Side-chain swaps in a minibinder against U2 small nuclear ribonucleoprotein A'

The target is U2 small nuclear ribonucleoprotein A', a spliceosome component, here from the Pezizomycotina fungi. All structures and binding effects described below are computed, and none has been measured in a laboratory.

Target sequence: MRLTAELITNSLSYINPLKERELDLRGNKIPTLENLAPALHNDALDLTDNALTSLSNFPLFPRITSLYCARNRISHISPSLGKSLPKLSTLVLTENSLSDLSDLAPLRSCAKLVYLTVLENPVAAKEHYRLWIIFLLPSVRHLDFIRVRDAERTASRELFGTLVAPTDTARKILQQTTGRPLPVADGDGGEPPAKRMKVRMTDEERKRVEQMVRDATSLKEIERLERMIAEGRVPG

Starting design, an 84-residue minibinder: STQSEENVEMWKRILENDLEDFKSRIEALGYITDRQRDLIEQIEALFERLSHMDIYDEDYKDILDEIEFLVDELERQVNLSEAA

The binder meets the target with helix 1, helix 3 and a loop. At one end of the interface, binder Q3 and S4 rest on target Y68, and S4 hydrogen-bonds to target E22. Nearby, binder E5, V8, I55, Y56 and K61 gather around target N16, P17 and L18. Further along helix 1, binder M10 and I14 lie against target F145. The other end is charged: binder D18, E68, D72 and E75 form salt bridges among target R141, R147 and R149, and E68 also hydrogen-bonds to target H142.

Each trial makes a swap in the reference, meaning the best design so far, and is judged against it.

1. With D72→Q introduced, the binder's predicted affinity holds steady. The helix 3 aspartate forms a salt bridge with target R147, whereas the neutral glutamine only grazes target R141. The binder shifts, gaining a salt bridge from its E6 to target R26 while losing the hydrogen bond from its S4 to target E22. Such gains and losses may cancel, and the starting design remains the reference.

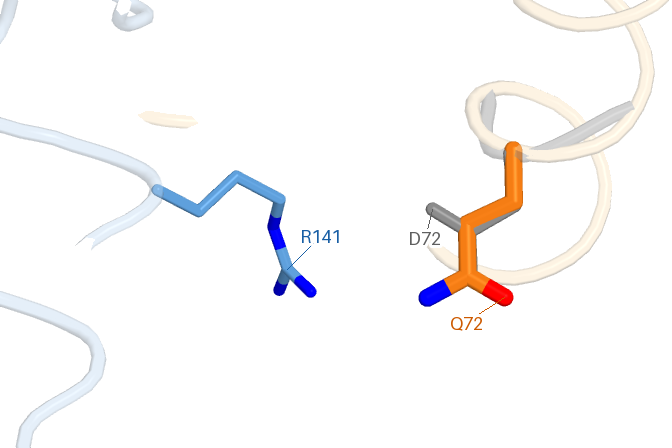
D72→Q is shown near target R141, with the old side chain in gray, the new one in orange and the target in blue. Each close-up shows one of several predicted models, with close polar atoms joined by dashes; the text counts only contacts that most of the models share.

2. For Y56→D, the computed binding is unchanged relative to the reference. The loop tyrosine lies against target N16 and P17, while the short aspartate hardly reaches P17. The binder moves, with contact changes like those of trial 1, including new packing of its N7 on target Y68 and its V8 on target P17. These may make up for the missing ring, but the swap is not kept.

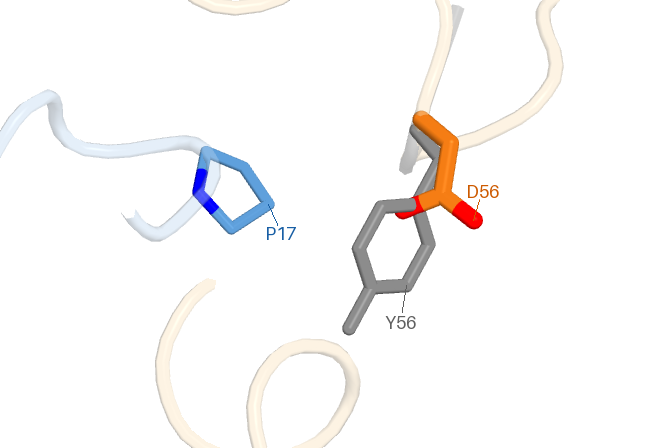
Y56→D is shown beside target P17.

3. With Y56→L, predicted binding moves downward. Leucine keeps the contact with target P17 but gives up N16, and nothing is gained elsewhere. Aspartate also loses N16 without a penalty, so that loss alone is an incomplete explanation; the difference may lie in the compensating contacts seen with aspartate. Y56 stays.

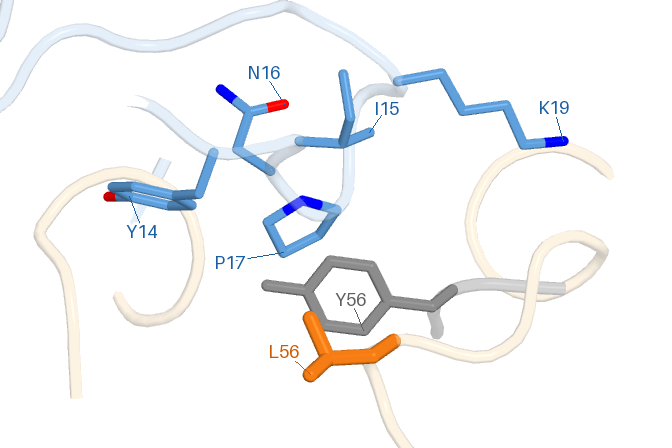
Y56→L is shown with target Y14, I15, N16, P17 and K19.

4. In terms of modelled binding, Q3→P makes the binder superior to the reference. Glutamine rests on target Y68, and proline touches both Y68 and D46 on the target's strands. Proline is often well tolerated in the first turn of a helix, and its rigid ring may seat the start of helix 1 more snugly. Elsewhere, binder N7 gains a hydrogen bond to target Y115, while binder E75 loses its salt bridge to target R147. This design becomes the reference.

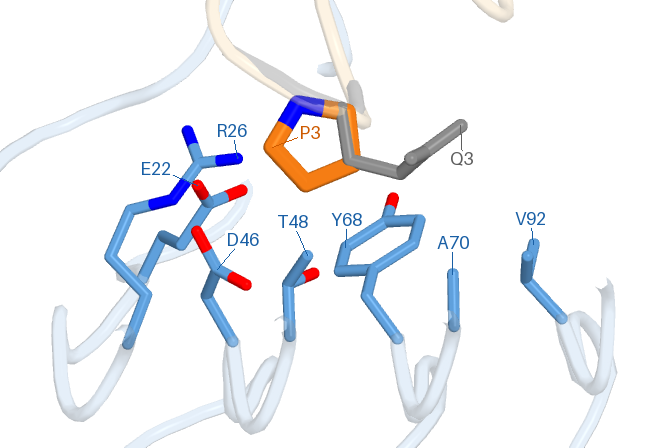
Q3→P is shown among target residues including E22, R26, D46 and Y68.

5. If the binder takes on N7→L, its engagement with the target is expected to be preserved. The helix 1 asparagine touches and hydrogen-bonds to target Y115. Leucine cannot make that bond and only brushes target Y68 and T90, which suggests that the bond contributes little. The reference keeps N7.

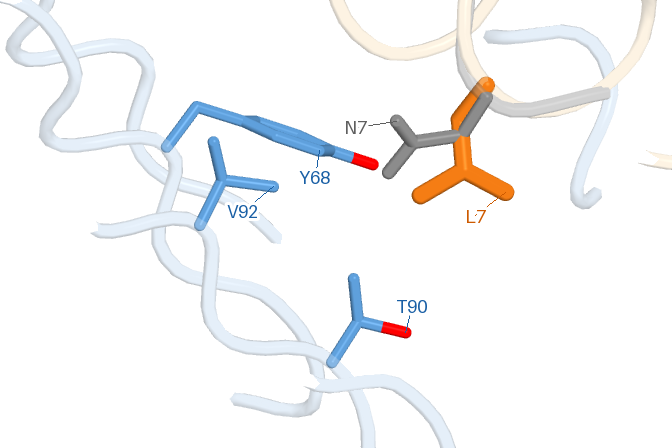
N7→L is shown with target Y68, T90 and V92.

6. With E75→D introduced, predicted affinity falls. In the reference, this helix 3 glutamate only skims target R147 and R149. The shorter aspartate bridges to R147 but sits close to the like-charged target D150. As the binder shifts, its D21 pairs with target R149, while its R25 also approaches that arginine. The new repulsions may outweigh the new attractions, and the swap is dropped.

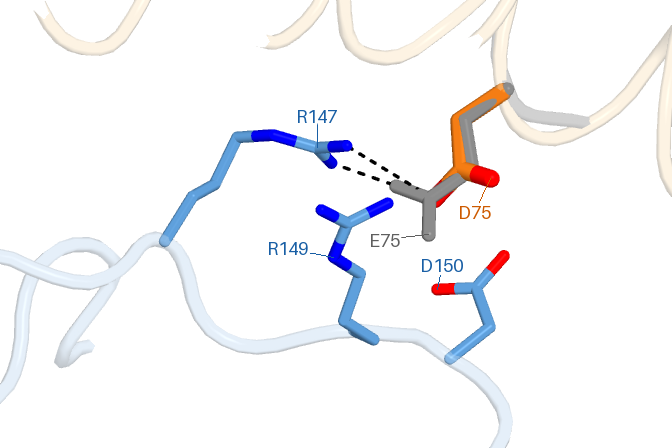
E75→D is shown with target R147, R149 and D150.

7. For K61→W, the prediction is weaker binding than the reference. The helix 3 lysine leans on target L18, and tryptophan spreads over P17, L18 and K19. The binder repositions, however: its P3 and S4 both leave target Y68, and S4 loses its hydrogen bond to target E22. The bulky ring seems to buy local contact at the cost of helix 1's seating, despite new contacts with target R26. K61 is retained.

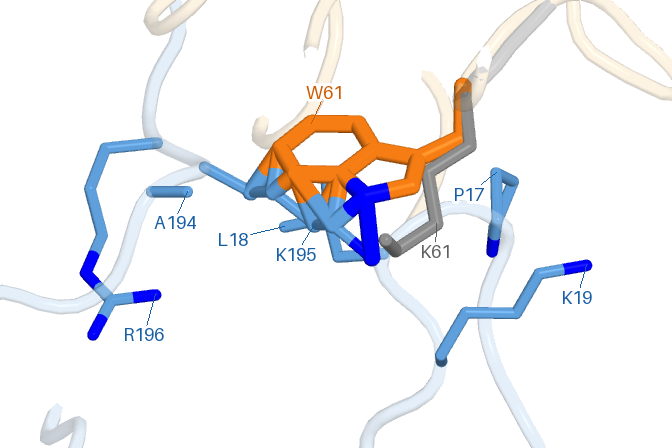
K61→W is shown with target residues including P17, L18 and K19.

8. Under D18→E, the direction of computed binding is downward. Both acids reach from helix 1 to form salt bridges with target R147 and R149, and glutamate adds packing against R147. The contacts do not explain the decline, though a longer, more flexible side chain may cost more to hold in place. D18 stays.

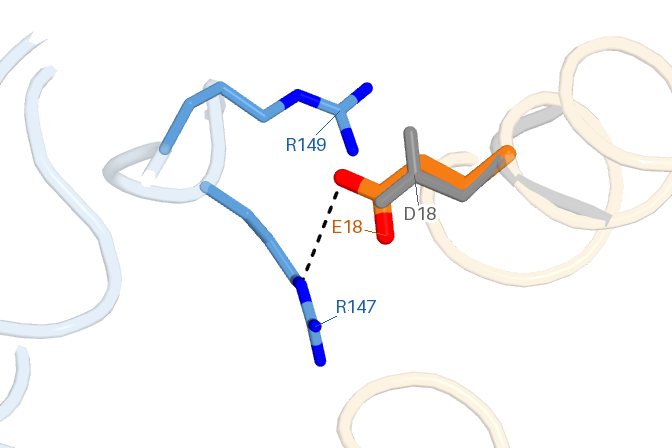
D18→E is shown with target R147 and R149.

9. As far as predicted binding goes, D72→F leaves the binder inferior to the reference. By now the aspartate bridges to both target R141 and R147, whereas phenylalanine simply lies against R147. The binder also shifts, and its N7 leaves target Y115. Since neutral glutamine is tolerated in the starting design, the trouble may be aromatic bulk as well as lost charge. The swap is set aside.

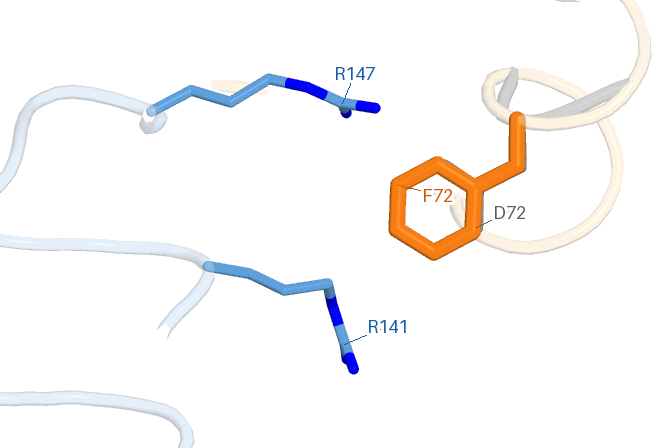
D72→F is shown with target R141 and R147.

10. If the binder takes on D72→Y, its engagement is predicted to be impaired. Tyrosine touches both target R141 and R147 but replaces neither salt bridge, and a regained bridge from binder E75 to R147 does not rescue it. Together with phenylalanine, this suggests that these arginines prefer a small polar partner to a ring. The reference is unchanged.

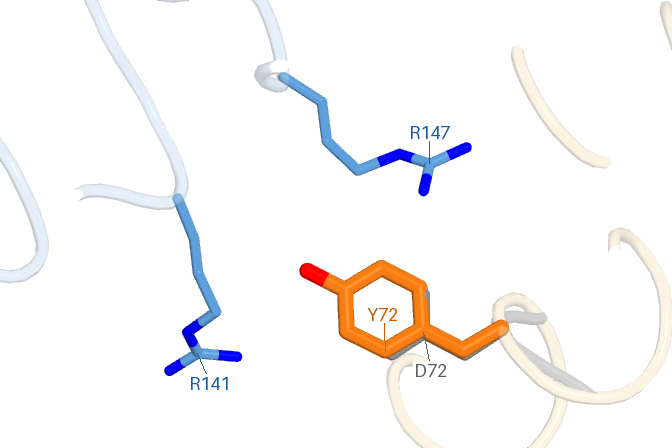
D72→Y is shown with target R141 and R147.

11. With I14→S introduced, predicted affinity rises sharply. Isoleucine rests against target F145, while serine hydrogen-bonds from helix 1 to target H142. Further along the binder, D18 now presses on target R147, D21 forms a salt bridge with target R149, and F22 settles against R149, although N7 loses its hydrogen bond to target Y115. A small polar side chain plausibly both suits the histidine and lets the helix approach the arginines. This design, carrying P3 and S14, becomes the reference.

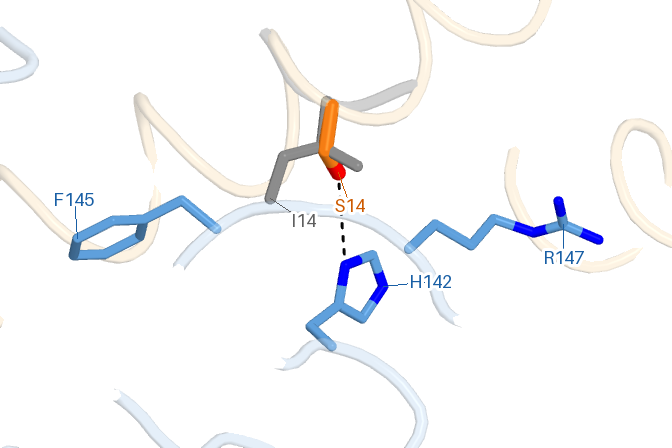
I14→S is shown with target H142, F145 and R147.

12. For S1→M, modelled binding is about the same as for the reference. At the binder's N-terminus, serine and methionine alike make only glancing contact with target R26. The larger side chain apparently finds nothing to settle into, and it is not carried forward.

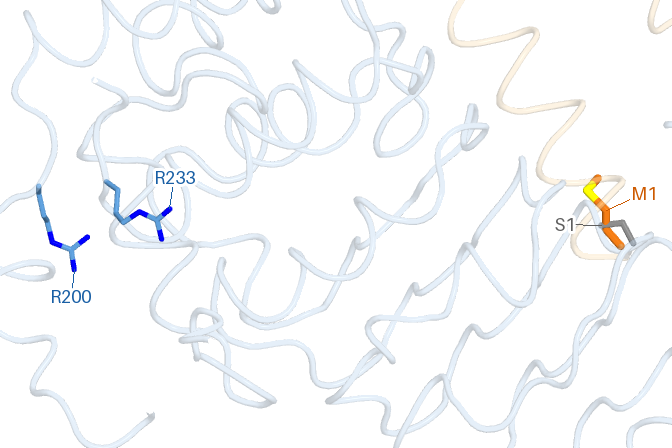
S1→M is shown with target R200 and R233.

13. With E75→K, predicted binding goes down. In the current reference, glutamate bridges to target R147, lies against R149 and D150, and hydrogen-bonds to the D150 backbone, despite that residue's like charge. Lysine trades all this for a salt bridge with D150. The binder moves, and its S14 loses the hydrogen bond to target H142. Relieving one repulsion seems to cost a wider network, so E75 stays.

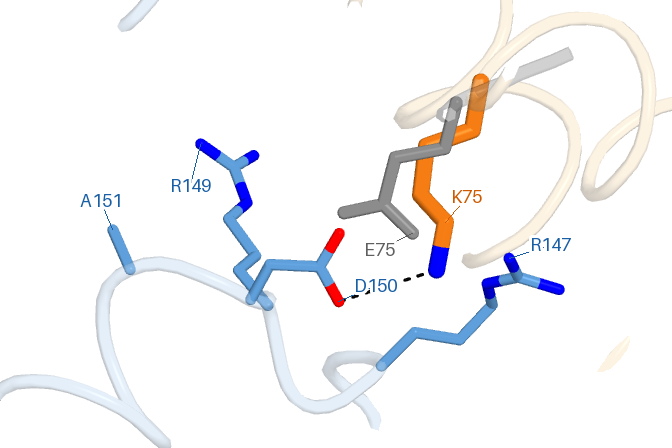
E75→K is shown with target R147, R149, D150 and A151.

14. In terms of computed binding, N17→S puts the binder on par with the reference. Neither side chain at this helix 1 position makes lasting contact with the target. Binder D21 gains packing against target R149, to no evident benefit, and the reference keeps N17.

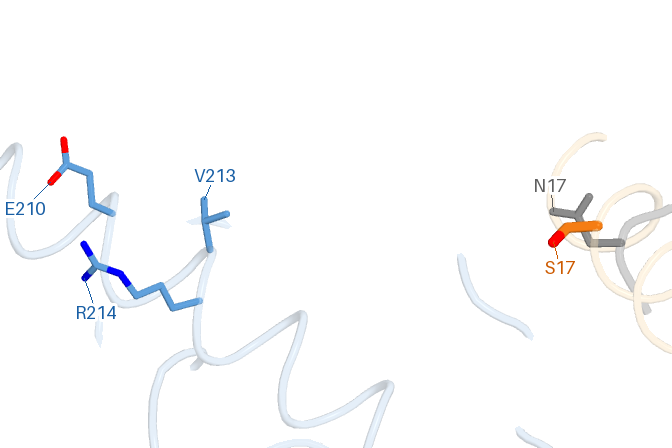
N17→S is shown with target E210, V213 and R214.

15. If the binder takes on I55→L, its hold on the target is expected to be preserved. Both isomers reach from the loop to target P17, whose nonpolar ring appears to accept either branching pattern. I55 is retained.

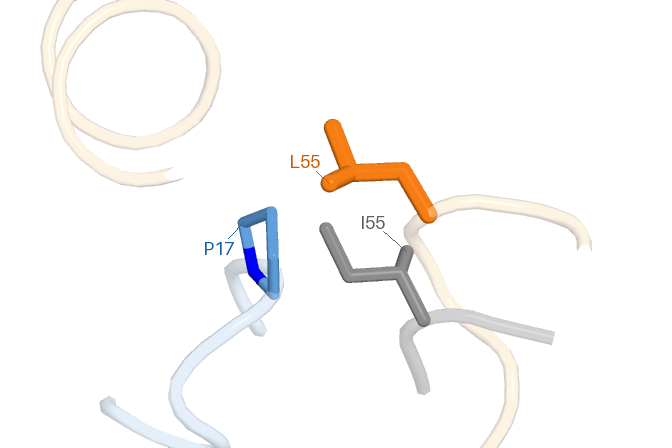
I55→L is shown beside target P17.

16. With S14→M introduced, predicted affinity falls steeply. Methionine lies against target H142 and F145 but loses serine's hydrogen bond to H142. On helix 3, binder V71 parts from target R147, and binder E75 loses its packing and backbone hydrogen bond with target D150. As with isoleucine, a larger nonpolar residue here seems to hinder a close fit at the charged end. S14 stays.

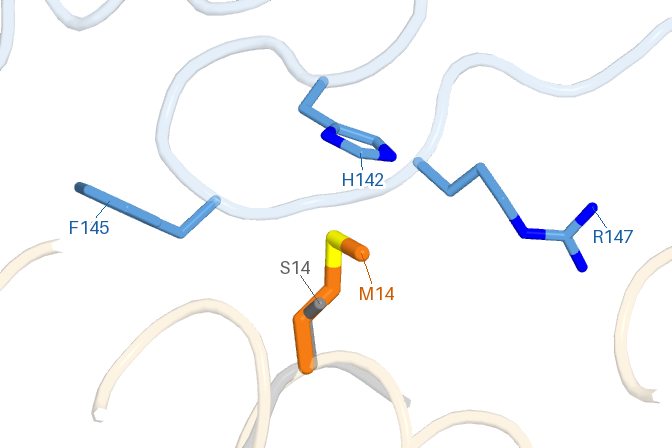
S14→M is shown with target H142, F145 and R147.

The best design overall is the reference from trial 11, Q3→P/I14→S. It is predicted to bind far better than the starting design, and its interface is modelled with confidence.

Final sequence: STPSEENVEMWKRSLENDLEDFKSRIEALGYITDRQRDLIEQIEALFERLSHMDIYDEDYKDILDEIEFLVDELERQVNLSEAA

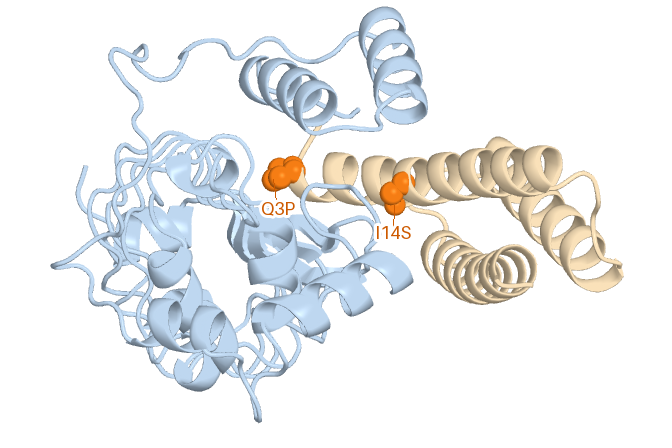
The final complex is shown with the target in pale blue, the binder in pale orange and the side chains of Q3→P/I14→S as orange spheres.

Against this target, the predictions favor a binder seated at both ends of the interface. At one end, they favor a compact proline at binder position 3 against target D46 and Y68, beside the hydrogen bond from binder S4 to target E22. Around target P17 and L18, the existing packing appears sufficient: binder position 55 accepts isoleucine or leucine, but leucine at 56 and tryptophan at 61 are best avoided. The strongest predicted preference is at binder position 14, where a small, hydrogen-bonding serine facing target H142 does far better than isoleucine or methionine.

At the other end, the favored design meets target R141, R147 and R149 with acids at binder positions 18, 21, 68, 72 and 75. Length matters as well as charge, with aspartate preferred at 18 and glutamate at 75. The swaps tried at binder positions 1, 7 and 17 make little predicted difference, while the predictions advise against aromatic rings at 72, lysine at 75 and, above all, nonpolar bulk at 14.